# Variants of a minibinder against a DrrA family ATP-binding protein

The site on this target, a daunorubicin resistance protein DrrA family ABC transporter ATP-binding protein, posed a mixed chemical problem. A binder had to cover aliphatic and aromatic side chains while accommodating the many arginines among them. All structures and effects described here were predicted, and none rests on a binding measurement.

Target sequence: MGEYAIEADGLRRTYRSRTGWLRPRRVEVEAVRGIDFAVRRGELFGLLGPNGAGKTTTIKLLNTLLIPTAGRARVCGFDVVTQTREVRRRIGYVFGGDRGLYDRLSGLDNLRYFAELYAVPPRQQRERIGYLLELVGLTGREYERVEGYSRGMRQRLHIARGLLHSPEVLFLDEPSIGVDPVAARELRRTVTNLTAGGTTVLLTTHYMAEADELCDRVAVIADGQIRALGTPAELKRDADTLEDAYVAIVGAAA

Starting sequence of the 63-residue binder: MDDKTVRELIEEFEEGIEKGKLDIGEIIFYINIIEVMAYKENDDETYDRVREALLKYVRKNRR

Here is the predicted structure of the unmutated complex.
Amino acid sequence: MGEYAIEADGLRRTYRSRTGWLRPRRVEVEAVRGIDFAVRRGELFGLLGPNGAGKTTTIKLLNTLLIPTAGRARVCGFDVVTQTREVRRRIGYVFGGDRGLYDRLSGLDNLRYFAELYAVPPRQQRERIGYLLELVGLTGREYERVEGYSRGMRQRLHIARGLLHSPEVLFLDEPSIGVDPVAARELRRTVTNLTAGGTTVLLTTHYMAEADELCDRVAVIADGQIRALGTPAELKRDADTLEDAYVAIVGAAA
Amino acid sequence: MDDKTVRELIEEFEEGIEKGKLDIGEIIFYINIIEVMAYKENDDETYDRVREALLKYVRKNRR
Repeated sequence: MGEYAIEADGLRRTYRSRTGWLRPRRVEVEAVRGIDFAVRRGELFGLLGPNGAGKTTTIKLLNTLLIPTAGRARVCGFDVVTQTREVRRRIGYVFGGDRGLYDRLSGLDNLRYFAELYAVPPRQQRERIGYLLELVGLTGREYERVEGYSRGMRQRLHIARGLLHSPEVLFLDEPSIGVDPVAARELRRTVTNLTAGGTTVLLTTHYMAEADELCDRVAVIADGQIRALGTPAELKRDADTLEDAYVAIVGAAA
Repeated sequence: MDDKTVRELIEEFEEGIEKGKLDIGEIIFYINIIEVMAYKENDDETYDRVREALLKYVRKNRR
């Protein structure tokens, strides 16, 4: 096992499509234009940028859903193209949505249902579920029906669900979208607890305050390229906020 | 080389179940990814299909 949970080396993805039905033209879209980064084991790493910047394409490449046009990536030391099964066994993916839970069931019963659905060994389920409820801060609320959960509580339950198989790397794709500011604080505390427990997290976000508060390091991505990479403090330099630094980083590269 | 379609992923999952060679991490990967893709596309039929395939797997392996 190496030092890095994720390694991207010259990673590139170009789509070819046709426009115009009657006289189609080949249009090449460079969604990711040769990016380099690495995420340490146990690190909370942020991929920060606007929609369309290459975040989703990068996540798909790392999750083995898309083949790189050039370059390579490794997850948990395994090549995402030639060792796909080894990667898939070790990753979890959580999207910032509010569907996929059973509203009339309790949070506990949701986790029991998904543990059974996912074929988690029966002897392990009780202990695993108890641990996850504590990790995401839902202990004491687990017997309440999900229909009474806030969106932030639902998102934390989704995180617990995504951890049922104990992945080494968890991808959090825009986890705070649609979550009110107060609930977002609890969600961010939950995310911090994940890496304190040894899980590696790649967080995608377009919220600069979220990246600033949570991430050990951040890659600012725009137009399929990494424009800056470092700790939030390094990226801010003299700026008061990451928002101000972000504008300078993206504007200067334009 | 386009994105894998939801249909292609379901077919891979169903084939893997048939072979009986998927481990728990792979099962969760397929279900999680297919559910997210179906949710993003509002595709309830695909959502139900993946759950049916999983239920067949659970029933087969209980015996």

Each mutant was compared with the parent sequence, meaning the best design up to that point.

(1) I24L+F29D altered binder helix 2, where Ile24 lay against the target's Ala119 and Val120, and Phe29 against its Arg88 and Ile91. The mutant was expected to fall far short of the parent sequence in binding. It could not be placed reliably on the target. A carboxylate at a packed aromatic position may have been costly, although the changes were not tested separately.

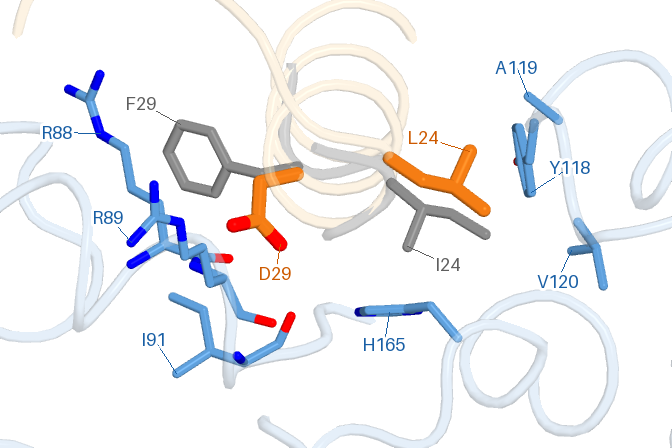
I24L+F29D laid onto the parent's pose near target Arg88, Ile91, Ala119 and Val120, with old side chains gray, new ones orange and target residues blue. These views use one predicted model apiece and draw its polar contacts as dashes; the text follows the consensus of the predictions, so the two can differ.

(2) D23E+Y47L changed the binder's loop residue Asp23, salt-bridged to target Arg89, and its helix 3 residue Tyr47, which grazed target Gly100. The predicted consequence for complex formation was negligible, and the parent was kept. Glu23 preserved the salt bridge and Leu47 brushed target Arg99, suggesting that either acid could serve at position 23.

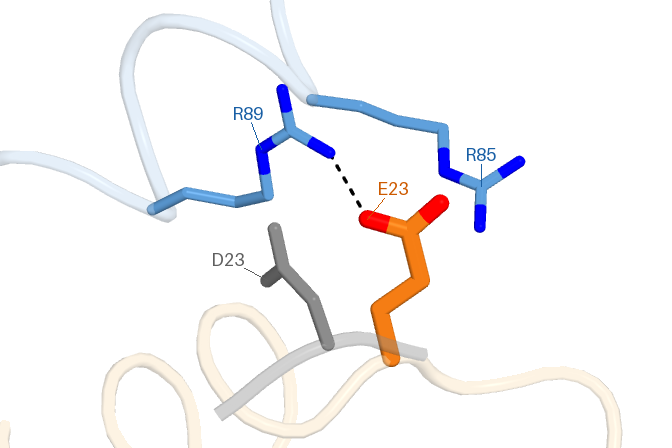
D23E beside target Arg85 and Arg89.

(3) D3E lengthened an acid in the binder's N-terminal loop that rested on target Leu66. Once it was introduced, the modelled interaction strengthened, and this mutant became the parent sequence. Glu3 retained that contact and added a salt bridge to target Lys60, probably because the extra methylene brought the carboxylate within reach.

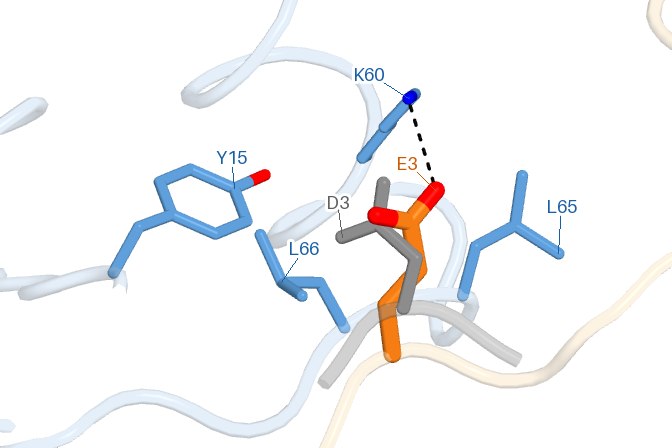
D3E with target Tyr15, Lys60, Leu65 and Leu66.

(4) R51E reversed a charge in binder helix 3. Arg51 had hydrogen-bonded to the target's Tyr102 and Gly100 backbone, packed against its Tyr102 and Phe114, and sat near its like-charged Arg161. The mutant's computed association was on par with that of the parent, which was kept. Glu51 only skimmed target Tyr102, while binder Tyr47 gained contact with target Arg99. Reduced repulsion may have offset the lost bonds.

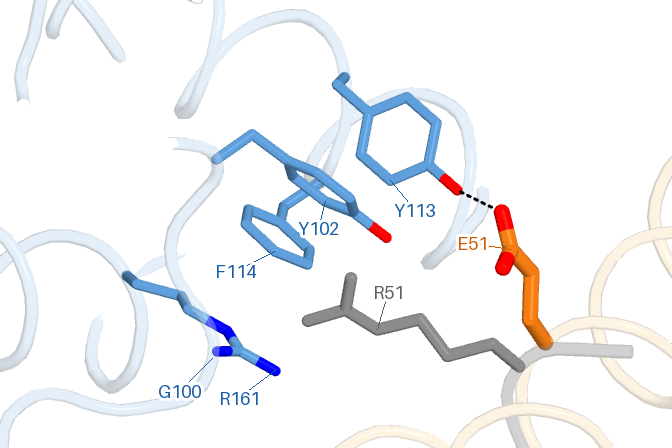
R51E near target Gly100, Tyr102, Phe114 and Arg161.

(5) R51K replaced the same arginine, with its bonds to target Gly100 and Tyr102, by another cation. This mutant was predicted to bind more tightly and became the parent sequence. Lys51 made no lasting target contact, but binder Met37, Tyr39 and Tyr57 gained contacts with target Leu65, Gly100 and Leu117, respectively, while some others lapsed. Withdrawing the bulky guanidinium group may have let the interface settle differently, though the contacts gave no clear explanation.

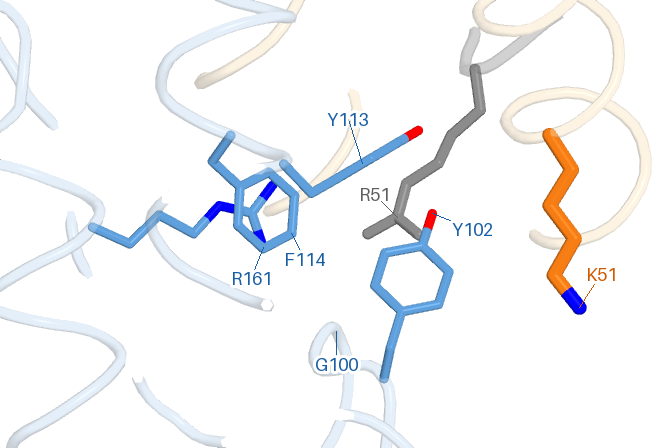
R51K near target Gly100, Tyr102, Phe114 and Arg161.

(6) Y39F+K40H changed neighbors in binder helix 2. Tyr39 had touched target Arg99 and Gly100, while Lys40 had hydrogen-bonded to the target's Tyr93, lain against its Phe95 and paired with its Asp173. Relative to the parent, these changes made a far poorer predicted binder. Phe39 contacted target Phe95, Gly97 and Arg99, but His40 had no steady partner. A short, mostly neutral histidine probably could not replace lysine, although the missing tyrosine hydroxyl may also have mattered.

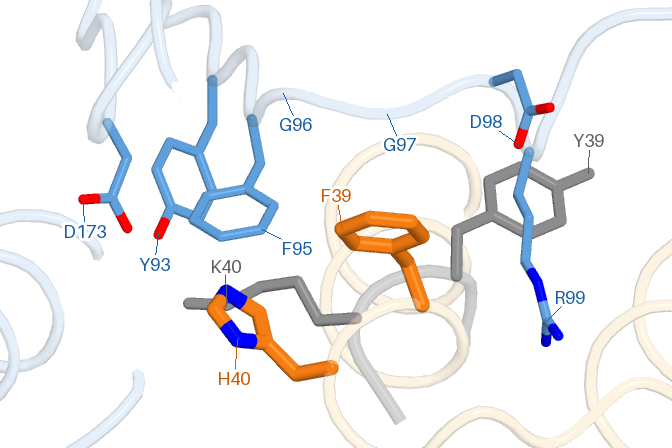
Y39F+K40H with target Tyr93, Phe95, Arg99 and Asp173.

(7) E12S+Y39I replaced Glu12 in binder helix 1, which lightly touched target Arg88, and Tyr39, which lay on target Arg99 and Gly100. The mutant was expected to bind less well than the parent. Ser12 held no steady contact, and Ile39 kept only target Arg99. The binder shifted and its Glu3 lost the bridge to target Lys60, so the cost may have been spread across the interface.

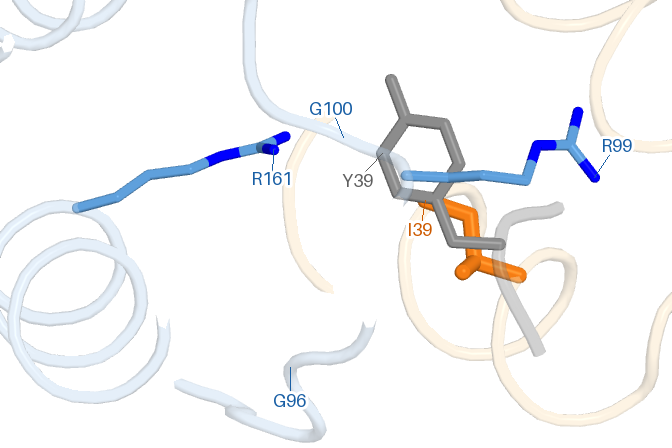
Y39I near target Gly96, Arg99, Gly100 and Arg161.

(8) E3Y put an aromatic ring in place of the binder glutamate that paired with target Lys60 and rested on target Leu66. The computed result was a loss in complex formation. Tyr3 found no stable partner, the pose moved, and binder Lys4 lost its backbone hydrogen bond to target Leu65. The acid had probably helped to anchor this loop.

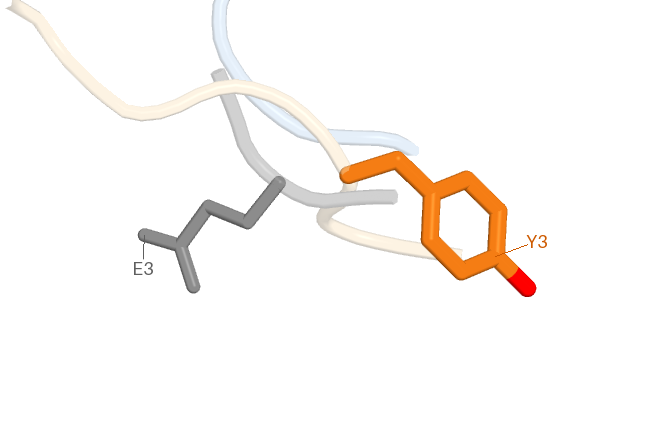
E3Y with the old binder laid onto the new pose and no target residue close enough to be drawn.

(9) E3R+K40R placed arginines at two binder positions that had formed salt bridges, Glu3 with target Lys60 and Lys40 with target Asp173. With both introduced, the predicted interaction weakened greatly. No dependable pose emerged. Repulsion between Arg3 and target Lys60 was a plausible cause, but a poor fit of Arg40 could not be excluded.

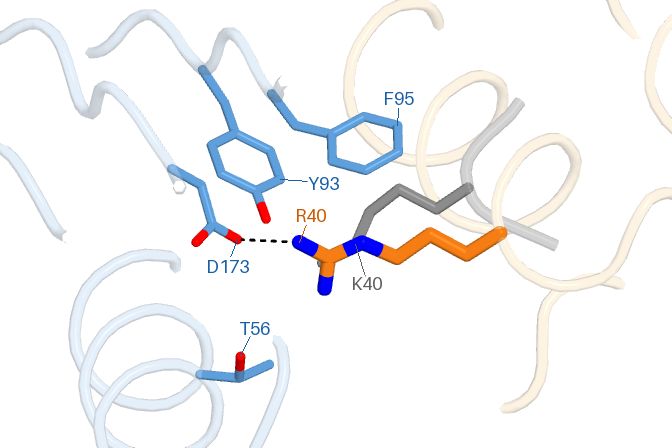
K40R with target Thr56, Tyr93, Phe95 and Asp173.

(10) I28H introduced a polar ring into binder helix 2, where Ile28 met target Tyr118 and His165. Modelled association was about level with that of the parent, which was retained. His28 kept both contacts, reached target Gly162, and hydrogen-bonded to the target's His165 and Arg161 backbone. The new bonds may only have repaid the cost of desolvating the imidazole.

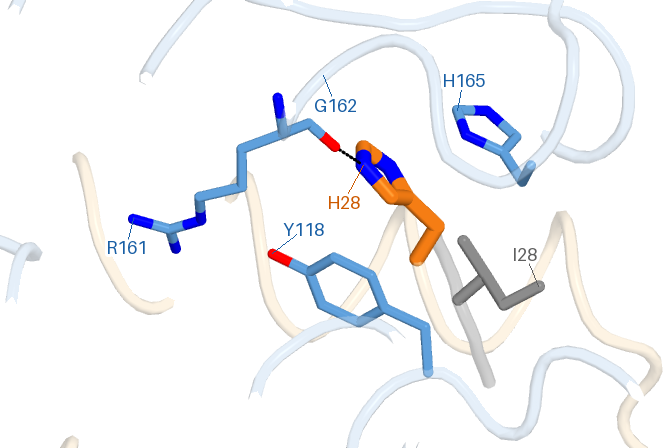
I28H among target Tyr118, Arg161, Gly162 and His165.

(11) Y30F+I33E altered binder helix 2, where Tyr30 hydrogen-bonded to target Arg88 and Ile33 sat against target Leu65 and Tyr93. The mutant was predicted to bind less tightly than the parent. Phe30 had no persistent contact, whereas Glu33 kept the isoleucine's neighbors and hydrogen-bonded to target Asn63. The lost hydroxyl, a charge against a nonpolar surface, or both could have been responsible.

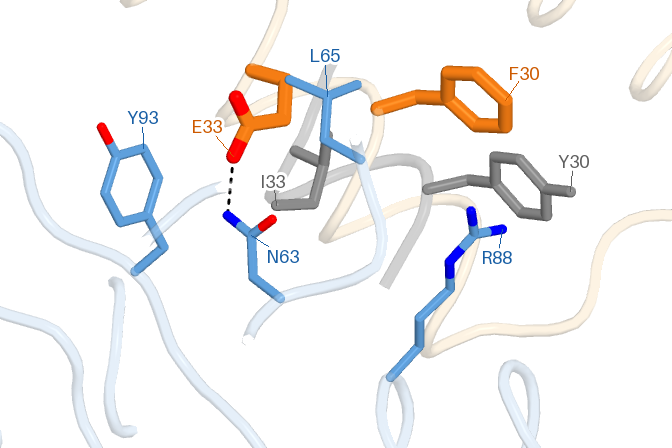
Y30F+I33E with target Asn63, Leu65, Arg88 and Tyr93.

(12) I24L+I31T replaced two isoleucines of binder helix 2, Ile24 on target Ala119 and Ile31 on target Leu117 and Tyr118. Together the changes made a far better predicted binder, which became the parent sequence. Leu24 reached target Tyr118, Val120 and His165, Thr31 stayed on target Tyr118, and binder Glu26 regained a salt bridge to target Arg89. Leucine may have fitted this patch better, but neither change was isolated. Its presence here also pointed to F29D as the likelier liability in mutant 1.

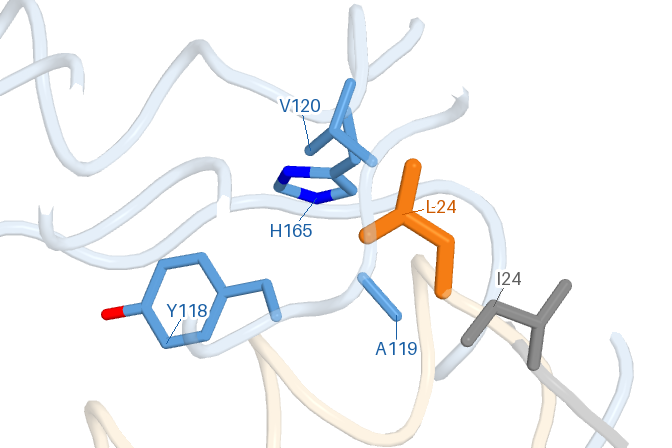
I24L beside target Tyr118, Ala119, Val120 and His165.

(13) Y47A truncated the binder's Tyr47, which now lay on the target's Arg99 and hydrogen-bonded to its Gly100 backbone. The mutant was expected to bind far more weakly than the parent. Ala47 made no steady target contact, and binder Tyr57 lost its hydrogen bond to the backbone of target Tyr118. Removing so much bulk may have unsettled helix 3.

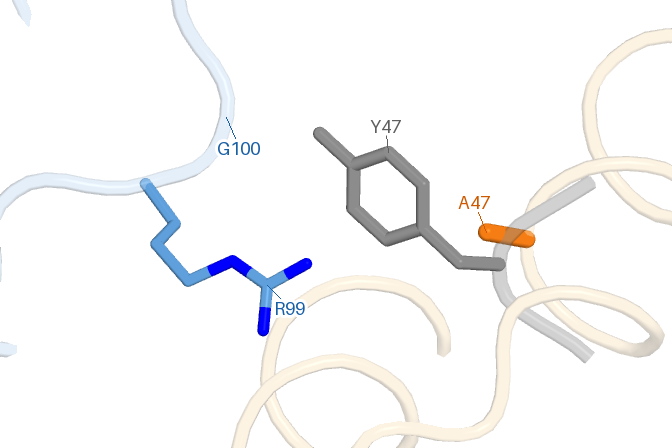
Y47A beside target Arg99 and Gly100.

(14) I27R+T31I changed two residues of binder helix 2 that both touched target Tyr118. The predicted effect on complex formation was a large loss. Arg27 hydrogen-bonded to that tyrosine's backbone and Ile31 regained target Leu117, but binder Leu54 lost its packing against the tyrosine and binder Tyr57 its hydrogen bond to it. Arginine may have competed with helix 3, although undoing I31T could also have contributed.

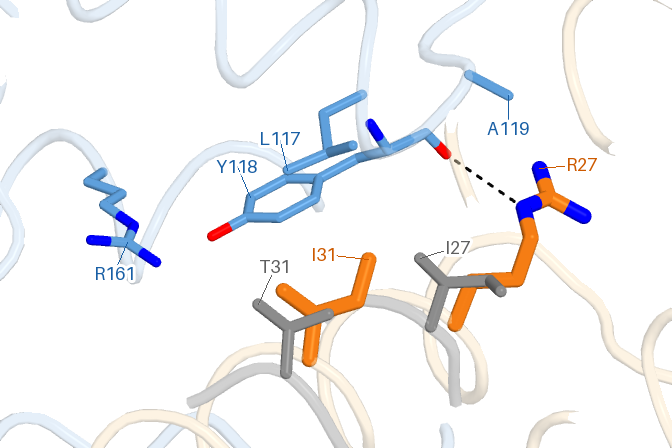
I27R+T31I with target Leu117, Tyr118, Ala119 and Arg161.

(15) Y47L exchanged the binder tyrosine contacting target Arg99 and Gly100 for an aliphatic residue. The modelled interaction persisted at about the same strength, and the parent was kept. Leu47 had no lasting target contact, while binder Tyr39 gained contacts with both of those target residues. Because alanine had also lost the tyrosine's contacts yet fared far worse, hydrophobic bulk probably mattered more than the contacts themselves.

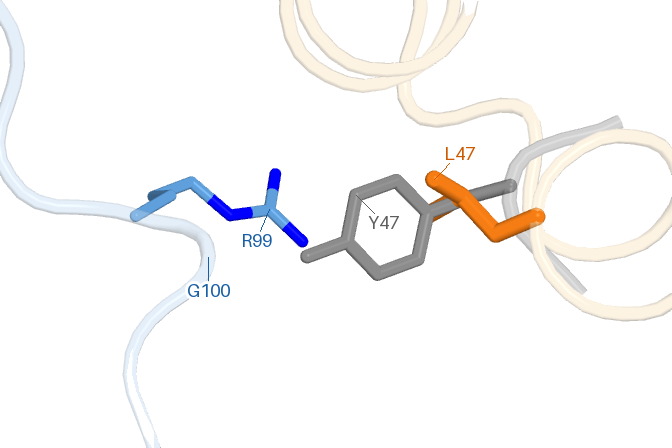
Y47L beside target Arg99 and Gly100.

The best design overall was mutant 12, carrying D3E+I24L+I31T+R51K. It had a confidently modelled interface and was predicted to bind far better than the starting design.

Final sequence: MDEKTVRELIEEFEEGIEKGKLDLGEIIFYTNIIEVMAYKENDDETYDRVKEALLKYVRKNRR

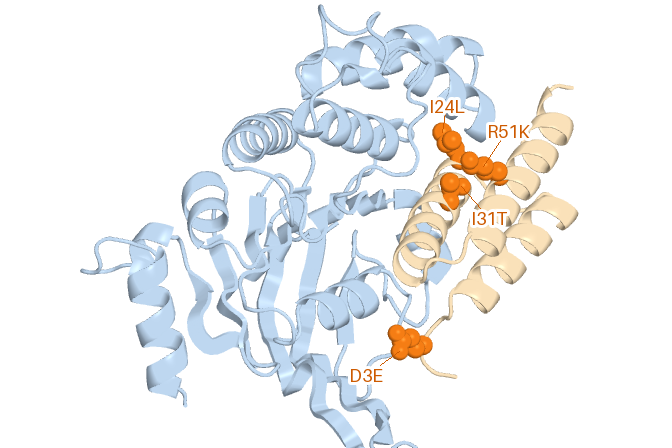
The final complex, with the target pale blue, the binder pale orange and the side chains that differ from the start as orange spheres.

The predictions favored a largely nonpolar face on binder helix 2. Leu24, Ile27, Ile28 and the small polar Thr31 gathered around target Tyr118, while Phe29, Ile33 and Val36 covered the target's Leu65, Ile91, Tyr93 and Phe95. Around this core, the favored design set binder acids against target cations: Glu3 with Lys60, Asp23 and Glu26 with Arg89, and Glu35 with Arg161. Elsewhere on the binder, the predictions favored keeping Tyr30, Tyr39 and Lys40, with lysine at position 51 and a bulky residue such as tyrosine or leucine at 47. They disfavored tyrosine at 3 and alanine at 47 and, on the evidence of paired changes only, a cation at 3 or new charges at 27, 29 and 33.